Biochemist: How does an antibody grip a surface that mixes carboxylates with greasy side chains? The site on this Pseudomonas DUF3077 domain-containing protein is mostly helical, and covering its acids costs them their water.

Target: MNNDLPMKSTSSNIFNVRPGLSPEDALTNASELLASAVSMGYHGAFELVGAQRDKALGILQLVEMAQMLVDQTLEKQFPAA

Starting Fv: VH: QVQLQQPGTDLVKPGASVKLSCKASGYDFTKLDLHWVKQRPGQGLEWIGNIQAGNGNINQNEKFKNKATLTVDKSSSTAYMHLSSLTSEDSAVYYCAIRWRRPLYWGQGTTLTVSS VL: DIVMTQSQKFMSTSVGDRVSVTCKASQNIGIQLAWYQQKPGQSPKALIYSTSLRVSGVPDRFTGSGSGTDFTLTISDVQSEDLTEYFCEQSLMPPITFGGGTKLEIK

The two are predicted to dock like this:
């Protein structure tokens, strides 16, 4: 049976960013990934209770702070026009 | 530069169907999700759903799953919403909108009047 | 569904005043809250997203604050063109939901 899954190489090295991606496109993609992670994370956190939920929400707050920094950078450096 | 063009008004009879359009320009149509929102006079905004213009995938409010059908025509950069079995409760302003860098950017809306 | 509540439908104010519009979510939505302005006969216009980030071109007198379930849009030095309606929006998860709106009127 063929066992040459790309996932093995990918899972050991984290996803690669494409070379040549413009700073605006990179930040826009990062913003979308962070927004998706936040949405999925809150969905999962709402299934937890007590200390586990509190820890999950704390992690999500950090992810949201990163999202805000990315979005603020996009607004300053590449204003919508 | 980014524009979402919607017809201003449409008048239809109860029981009929209508297909509302939203023509996009000024951005890559296939890269963003297109949303539809209903607003009745004196009432709040109701999200109908969105469609990913690049692949046709739909995320829709359960409340509207038997009322509204969302489609896109990539060649004309146009989104459509088909409303069926119209009643007076469907009289509203219908907006299309795109979510870009988190907030929604709205078209001018189509005022739909369902009159017997 | 996440219910967004704007408890005051109307607020009276005067040009030059400071006014705060509130929005409450029925559950924790983190910072995933936007504010829109809607003038009569016009479509909504984005002012604030991610709770406190101003859209380019929106005057500095508009500020957003809050987190979790309690959110505020503050308008300092109110101008005559600000005397219109404001909606909050949560975008954390579908269905996307909006507050019922708050209309600012001349005192």
């Amino acid at each position: 049976m063929n066992n040459d899954l790309p996932m093995k190489s990918t899972s050991s090295n984290i996803f690669n960013v494409r070379p040549g991606l413009s700073p605006e496109d990179a930040l826009t993609n990062a913003s979308e990934l962070l927004a998706s992670a936040v949405s999925m994370g809150y969905h999962g956190a709402f299934e937890l209770v007590g200390a586990q939920r509190d820890k999950a929400l704390g992690i999500l707050q950090l992810v949201e702070m990163a999202q805000m920094l990315v979005d603020q950078t996009l607004e300053k450096q590449f204003p919508a026009a | 530069q980014v524009q979402l063009q919607q017809p201003g008004t449409d008048l239809v009879k109860p029981g009929a169907s209508v297909k509302l359009s939203c023509k996009a320009s000024g951005y890559d149509f296939t890269k963003l999700d297109l949303h539809w929102v209903k607003q009745r006079p004196g009432q709040g905004l109701e999200w109908i759903g969105n469609i990913q213009a690049g692949n046709g995938n739909i995320n829709q409010n359960e409340k509207f799953k038997n009322k509204a059908t969302l489609t896109v025509d990539k060649s004309s950069s146009t989104a459509y919403m088909h409303l069926s079995s119209l009643t007076s409760e469907d009289s509203a302003v219908y907006y299309c909108a795109i979510r870009w860098r988190r907030p929604l950017y709205w078209g001018q809306g189509t005022t739909l009047t369902v009159s017997s | 569904d996440i219910v967004m509540t704007q408890s005051q439908k109307f607020m009276s104010t005067s040009v030059g005043d400071r006014v705060s519009v509130t929005c409450k979510a029925s559950q924790n939505i983190g910072i995933q809250l936007a504010w829109y302005q809607q003038k009569p006969g016009q479509s909504p216009k984005a002012l604030i997203y991610s709770t406190s980030l101003r859209v380019s071109g929106v005057p500095d007198r508009f500020t957003g604050s809050g987190s979790g379930t309690d959110f505020t849009l503050t308008i300092s030095d109110v101008q005559s063109e600000d005397l219109t309606e404001y909606f909050c929006e949560q975008s954390l998860m579908p269905p996307i939901t909006f507050g019922g709106g708050t209309k600012l009127e001349i005192k």

Structural biologist: It has to offer polar partners to the acids and nonpolar surface to the rest. All structures and binding changes here are computed, not measured. Numbering is sequential along each chain.

Biochemist: Take heavy-chain R102→S in CDR-H3 with light-chain Y49→W in the framework.

Structural biologist: Predicted binding is far weaker than for the start, with no reliable pose. R102 originally rests on target A35, while Y49 lies against D71 and hydrogen-bonds to E75. Losing either the long cation or the hydroxyl could be responsible.

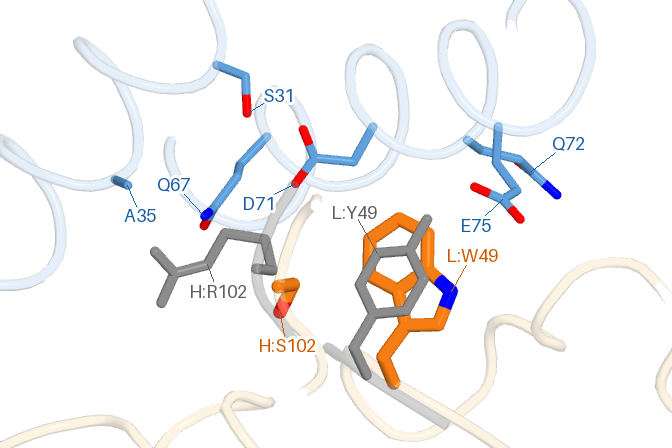
Light-chain Y49→W and heavy-chain R102→S near target A35, D71 and E75, with old side chains gray, new ones orange and target residues blue. Throughout, dashed lines are the polar contacts of just the one model drawn; some don't hold up in repeat predictions, and the text doesn't count them.

Biochemist: What about heavy-chain L34→F in CDR-H1 and W100→Y in CDR-H3?

Structural biologist: The pair is predicted to bind more tightly and becomes the running best. Y100 keeps tryptophan's contact with target A80 and adds a hydrogen bond to E24, a natural job for a hydroxyl. Heavy-chain K31 also gains a salt bridge to D25. Position 34 makes no steady target contact with either residue, though an indirect contribution remains possible.

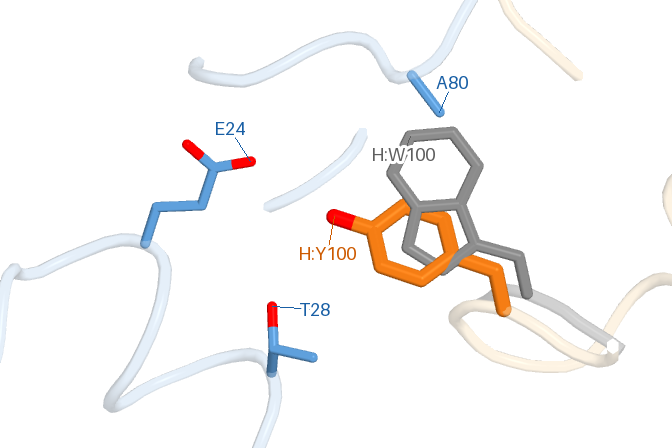
Heavy-chain W100→Y with target E24, T28 and A80.

Biochemist: And light-chain G30→N in CDR-L1 with R54→I in CDR-L2?

Structural biologist: That variant is predicted to bind much worse, and cannot be placed confidently. G30 only grazes target Y42 and E64, as R54 does E75, so contacts explain little. The loop may need glycine's flexibility, or the lost charge may matter.

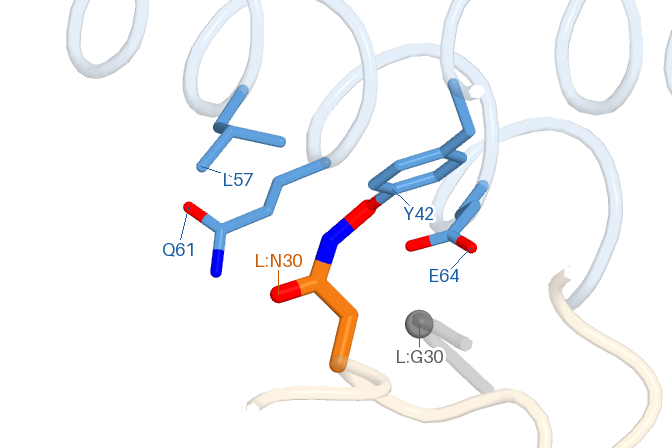
Light-chain G30→N with target Y42, Q61 and E64.

Biochemist: Light-chain I29→V alone, in CDR-L1?

Structural biologist: Predicted binding is essentially unchanged, so I29 stays. Both residues merely brush target E64, and one carbon fewer seems to matter little.

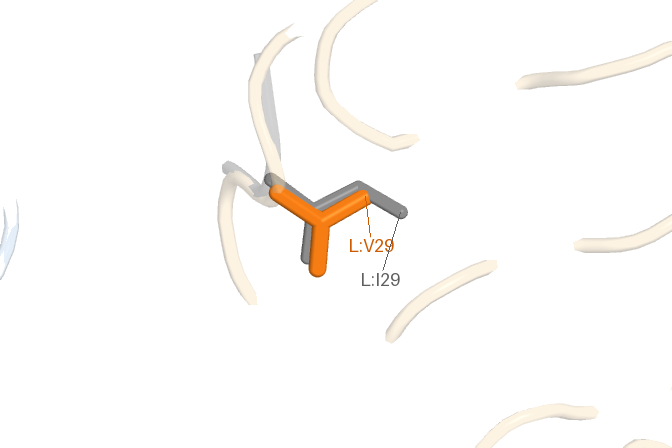
Light-chain I29→V, with no target residue close enough to draw.

Biochemist: How does light-chain I31→T, in the same loop, fare?

Structural biologist: It is predicted to be harmless, without displacing the running best. Threonine preserves the backbone hydrogen bond to target E64 and the packing against E64 and M68. Its extra hydrogen bond to E64 may only repay the cost of shedding water.

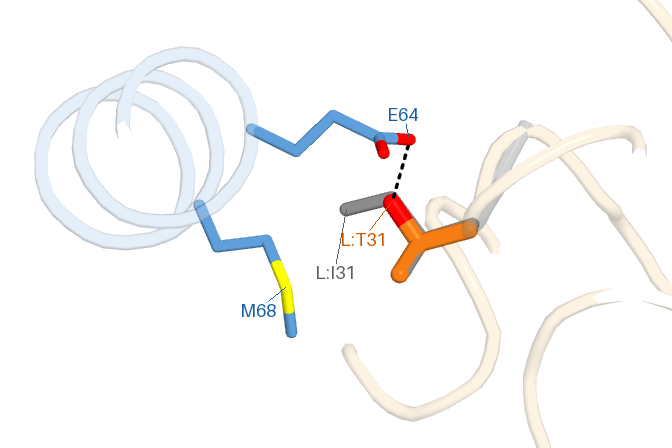
Light-chain I31→T with target E64 and M68.

Biochemist: Next, light-chain L53→Y in CDR-L2 and M93→I in CDR-L3.

Structural biologist: Together they are predicted to diminish binding sharply. Position 53 keeps target M68 but exchanges D71 for Q72. Flexible M93 lies against H43 and F46, whereas branched isoleucine only skims S39. Light-chain Y49 also loses its packing on D71 and bond to E75, and heavy-chain R102 leaves A35. Either change could contribute.

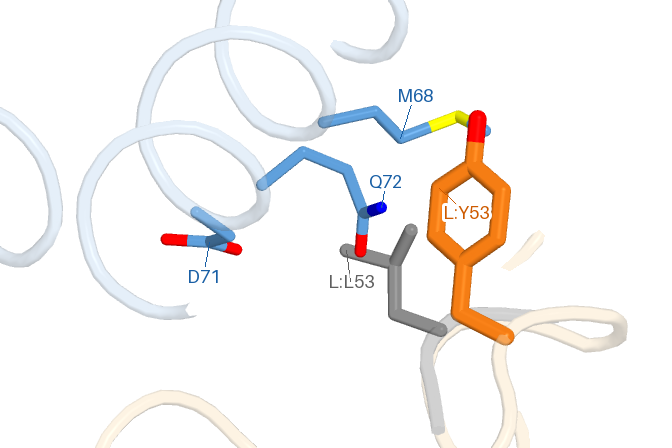
Light-chain L53→Y with target M68, D71 and Q72.

Biochemist: Suppose heavy-chain R101→W, in CDR-H3, accompanies light-chain L53→M.

Structural biologist: Predicted binding is weaker. R101 forms a salt bridge with target E24 and a hydrogen bond to the F78 backbone. Tryptophan lies against D71, L74 and E75 but makes neither bond, probably a poor trade among acids. M53 also shifts from D71 to Q72, with the same losses at Y49 and R102, so the blame cannot be divided.

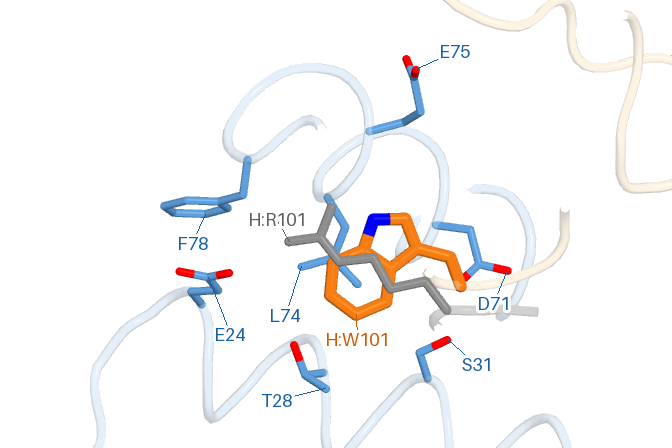
Heavy-chain R101→W with target E24, D71, L74, E75 and F78.

Biochemist: What does light-chain L53→R do by itself?

Structural biologist: It is predicted to be harmful. Despite the nearby acids, arginine forms no salt bridge and settles against target M68 and Q72. Light-chain Y49 loses packing on D71 and E75, and heavy-chain R102 again leaves A35. I infer that longer side chains here disturb how the antibody sits.

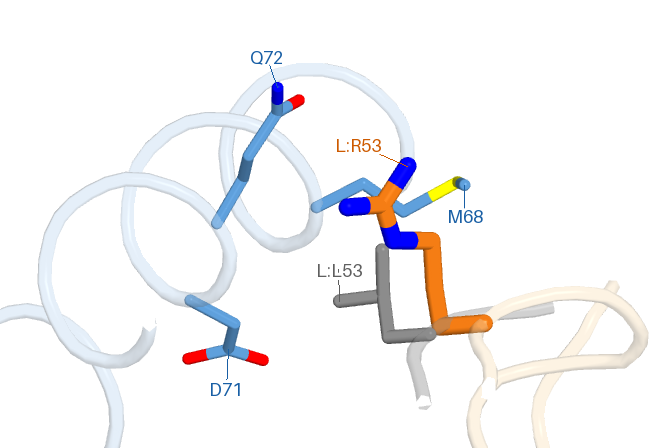
Light-chain L53→R with target M68, D71 and Q72.

Biochemist: Consider light-chain Q32→S in CDR-L1 with M93→A.

Structural biologist: This variant is predicted to bind more weakly. Q32 covers target V38 while its amide hydrogen-bonds to E64 and Q67; serine retains only a faint touch on V38. Alanine gives up H43 and F46 and just grazes S39. Both seem too short, though their effects aren't separated.

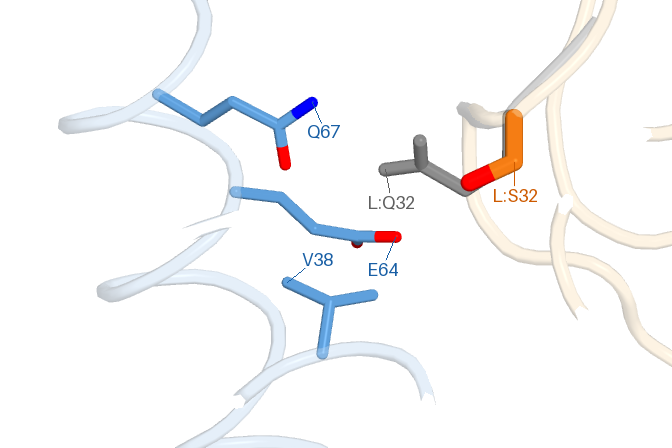
Light-chain Q32→S with target V38, E64 and Q67.

Biochemist: And heavy-chain R101→S with light-chain L92→Y, in CDR-L3?

Structural biologist: Predicted binding is far weaker, and no dependable pose emerges. Serine cannot reproduce arginine's salt bridge to target E24. L92 nestles against V38, Y42 and F46, with its backbone bonded to S39, and tyrosine might crowd that spot. Either could upset the complex.

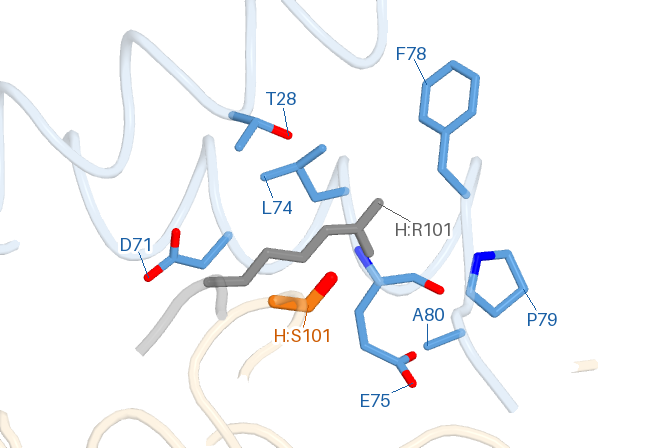
Heavy-chain R101→S with target L74, E75 and F78.

Biochemist: What of light-chain I31→V with L53→T?

Structural biologist: The pair is predicted to bind about as well, and is not carried forward. V31 keeps isoleucine's contacts. The smaller T53 trades target M68 and D71 for Q72, while light-chain S50 gains a hydrogen bond to D71 and heavy-chain R101 a salt bridge to E75. Those gains may offset the lost packing.

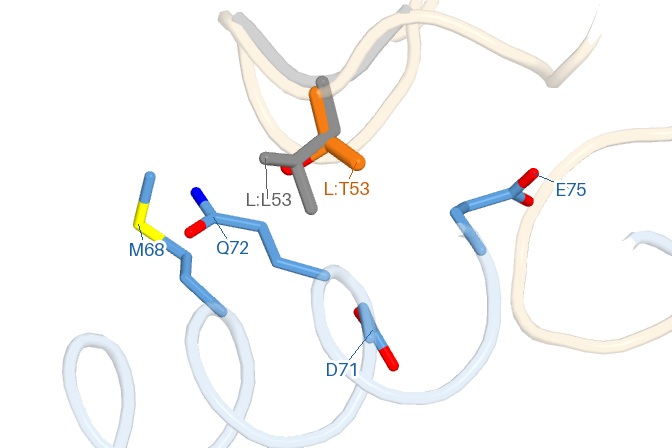
Light-chain L53→T with target M68, D71, Q72 and E75.

Biochemist: Now heavy-chain Y27→F, in CDR-H1, with light-chain G30→N.

Structural biologist: It is predicted to bind much more weakly, without a trustworthy pose. Y27 has only a glancing contact with target D25, and phenylalanine removes just its hydroxyl. Both variants carrying N30 lose their pose, which casts suspicion on replacing that glycine, although the change never appears alone.

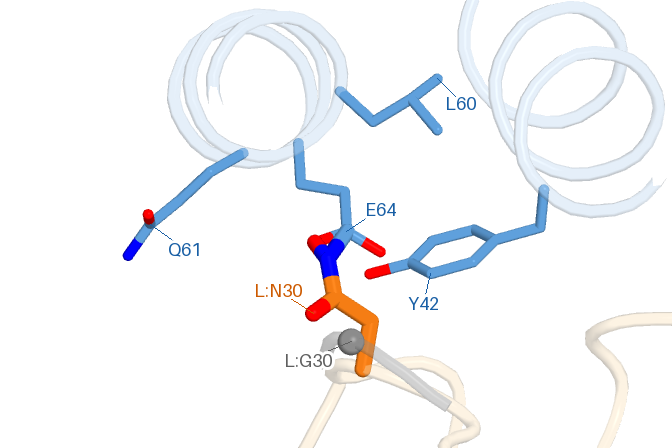
Light-chain G30→N with target Y42, L60, Q61 and E64.

Biochemist: How about light-chain S50→V and R54→K, both in CDR-L2?

Structural biologist: They are predicted to boost binding, and both enter the running best. S50 scarcely reaches target M68 and D71, whereas valine packs against M68, a plausible hydrophobic match, although light-chain I31 loses that contact. K54 keeps the charge and, like arginine, only brushes E75. Neither change can claim sole credit.

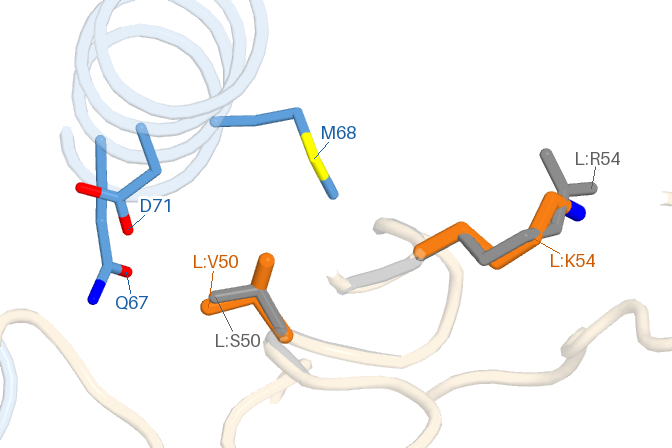
Light-chain S50→V and R54→K with target Q67, M68 and D71.

Biochemist: What happens with heavy-chain P103→R, in CDR-H3?

Structural biologist: Predicted binding is stronger, making this the running best. Proline has no steady target contact, but arginine forms a salt bridge with E75 and hydrogen-bonds to the A80 backbone. On the heavy chain, R101 gains a salt bridge to E75, R102 one to E32, and Y105 a bond to the A80 backbone. Some contacts go, including light-chain V50 on M68. Added charge suits these acids, and removing proline may also let the loop adjust.

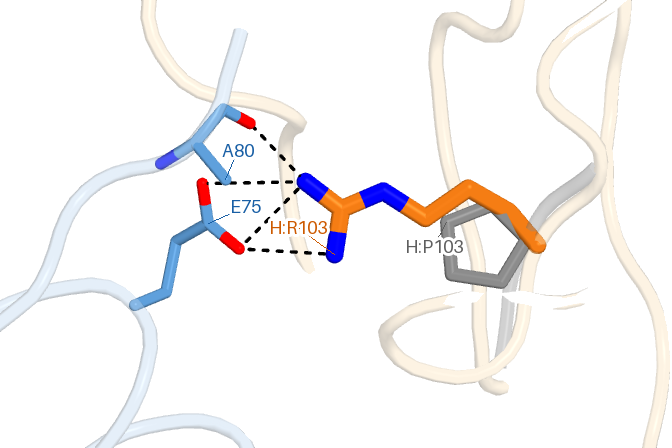
Heavy-chain P103→R with target E75 and A80.

Biochemist: And light-chain L53→V?

Structural biologist: Valine is predicted to bind worse, so leucine stays. Leucine now spans target M68, D71 and Q72; valine gives up M68 and touches E75 instead. Light-chain V50 regains M68, but heavy-chain Y105 loses its bond to A80 and light-chain V55 leaves A81. Shortening this side chain apparently goes uncompensated here.

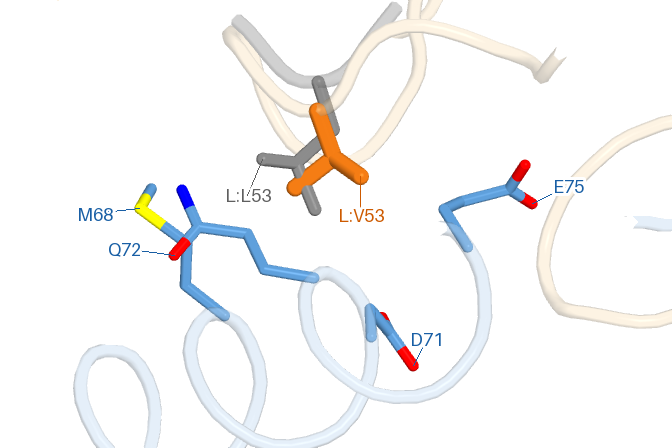
Light-chain L53→V with target M68, D71, Q72 and E75.

Biochemist: Which design is best overall?

Structural biologist: The one combining heavy-chain L34→F, W100→Y and P103→R with light-chain S50→V and R54→K. It is predicted to bind far more tightly than the start, with a confidently modelled interface.

Final Fv: VH: QVQLQQPGTDLVKPGASVKLSCKASGYDFTKLDFHWVKQRPGQGLEWIGNIQAGNGNINQNEKFKNKATLTVDKSSSTAYMHLSSLTSEDSAVYYCAIRYRRRLYWGQGTTLTVSS VL: DIVMTQSQKFMSTSVGDRVSVTCKASQNIGIQLAWYQQKPGQSPKALIYVTSLKVSGVPDRFTGSGSGTDFTLTISDVQSEDLTEYFCEQSLMPPITFGGGTKLEIK

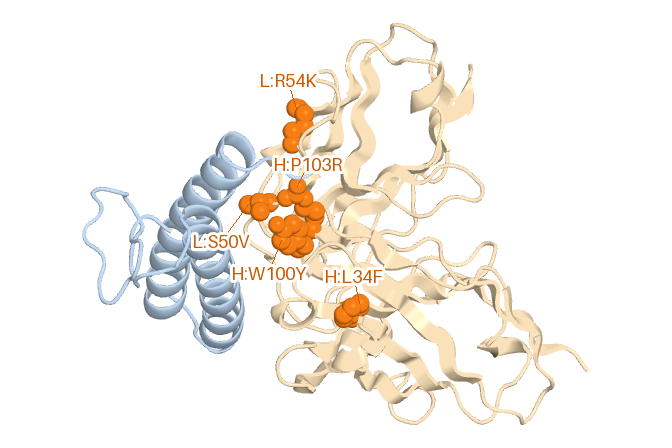
The final complex, with the target pale blue, the binder pale orange and side chains that differ from the start as orange spheres.

Biochemist: So what does this target want from a binder?

Structural biologist: The predictions favor arginines at heavy-chain 101, 102 and 103, meeting target E24, E32 and E75 and backbone groups near the C-terminus. On the light chain, they favor nonpolar L92 and M93 against the patch around Y42 and F46, Q32's amide for E64 and Q67, and hydroxyls at Y49 and S56 for E75. Leucine fits light-chain 53 beside M68, while light-chain 29 and 31 tolerate valine. Heavy-chain F34 and Y100, and light-chain V50 and K54, are supported as pairs.

The predictions argue against longer or bulkier residues at light-chain 53, even a cation, and against valine there. On evidence from paired changes only, they also discourage replacing light-chain G30, shortening light-chain Q32 or M93, and removing the CDR-H3 arginines.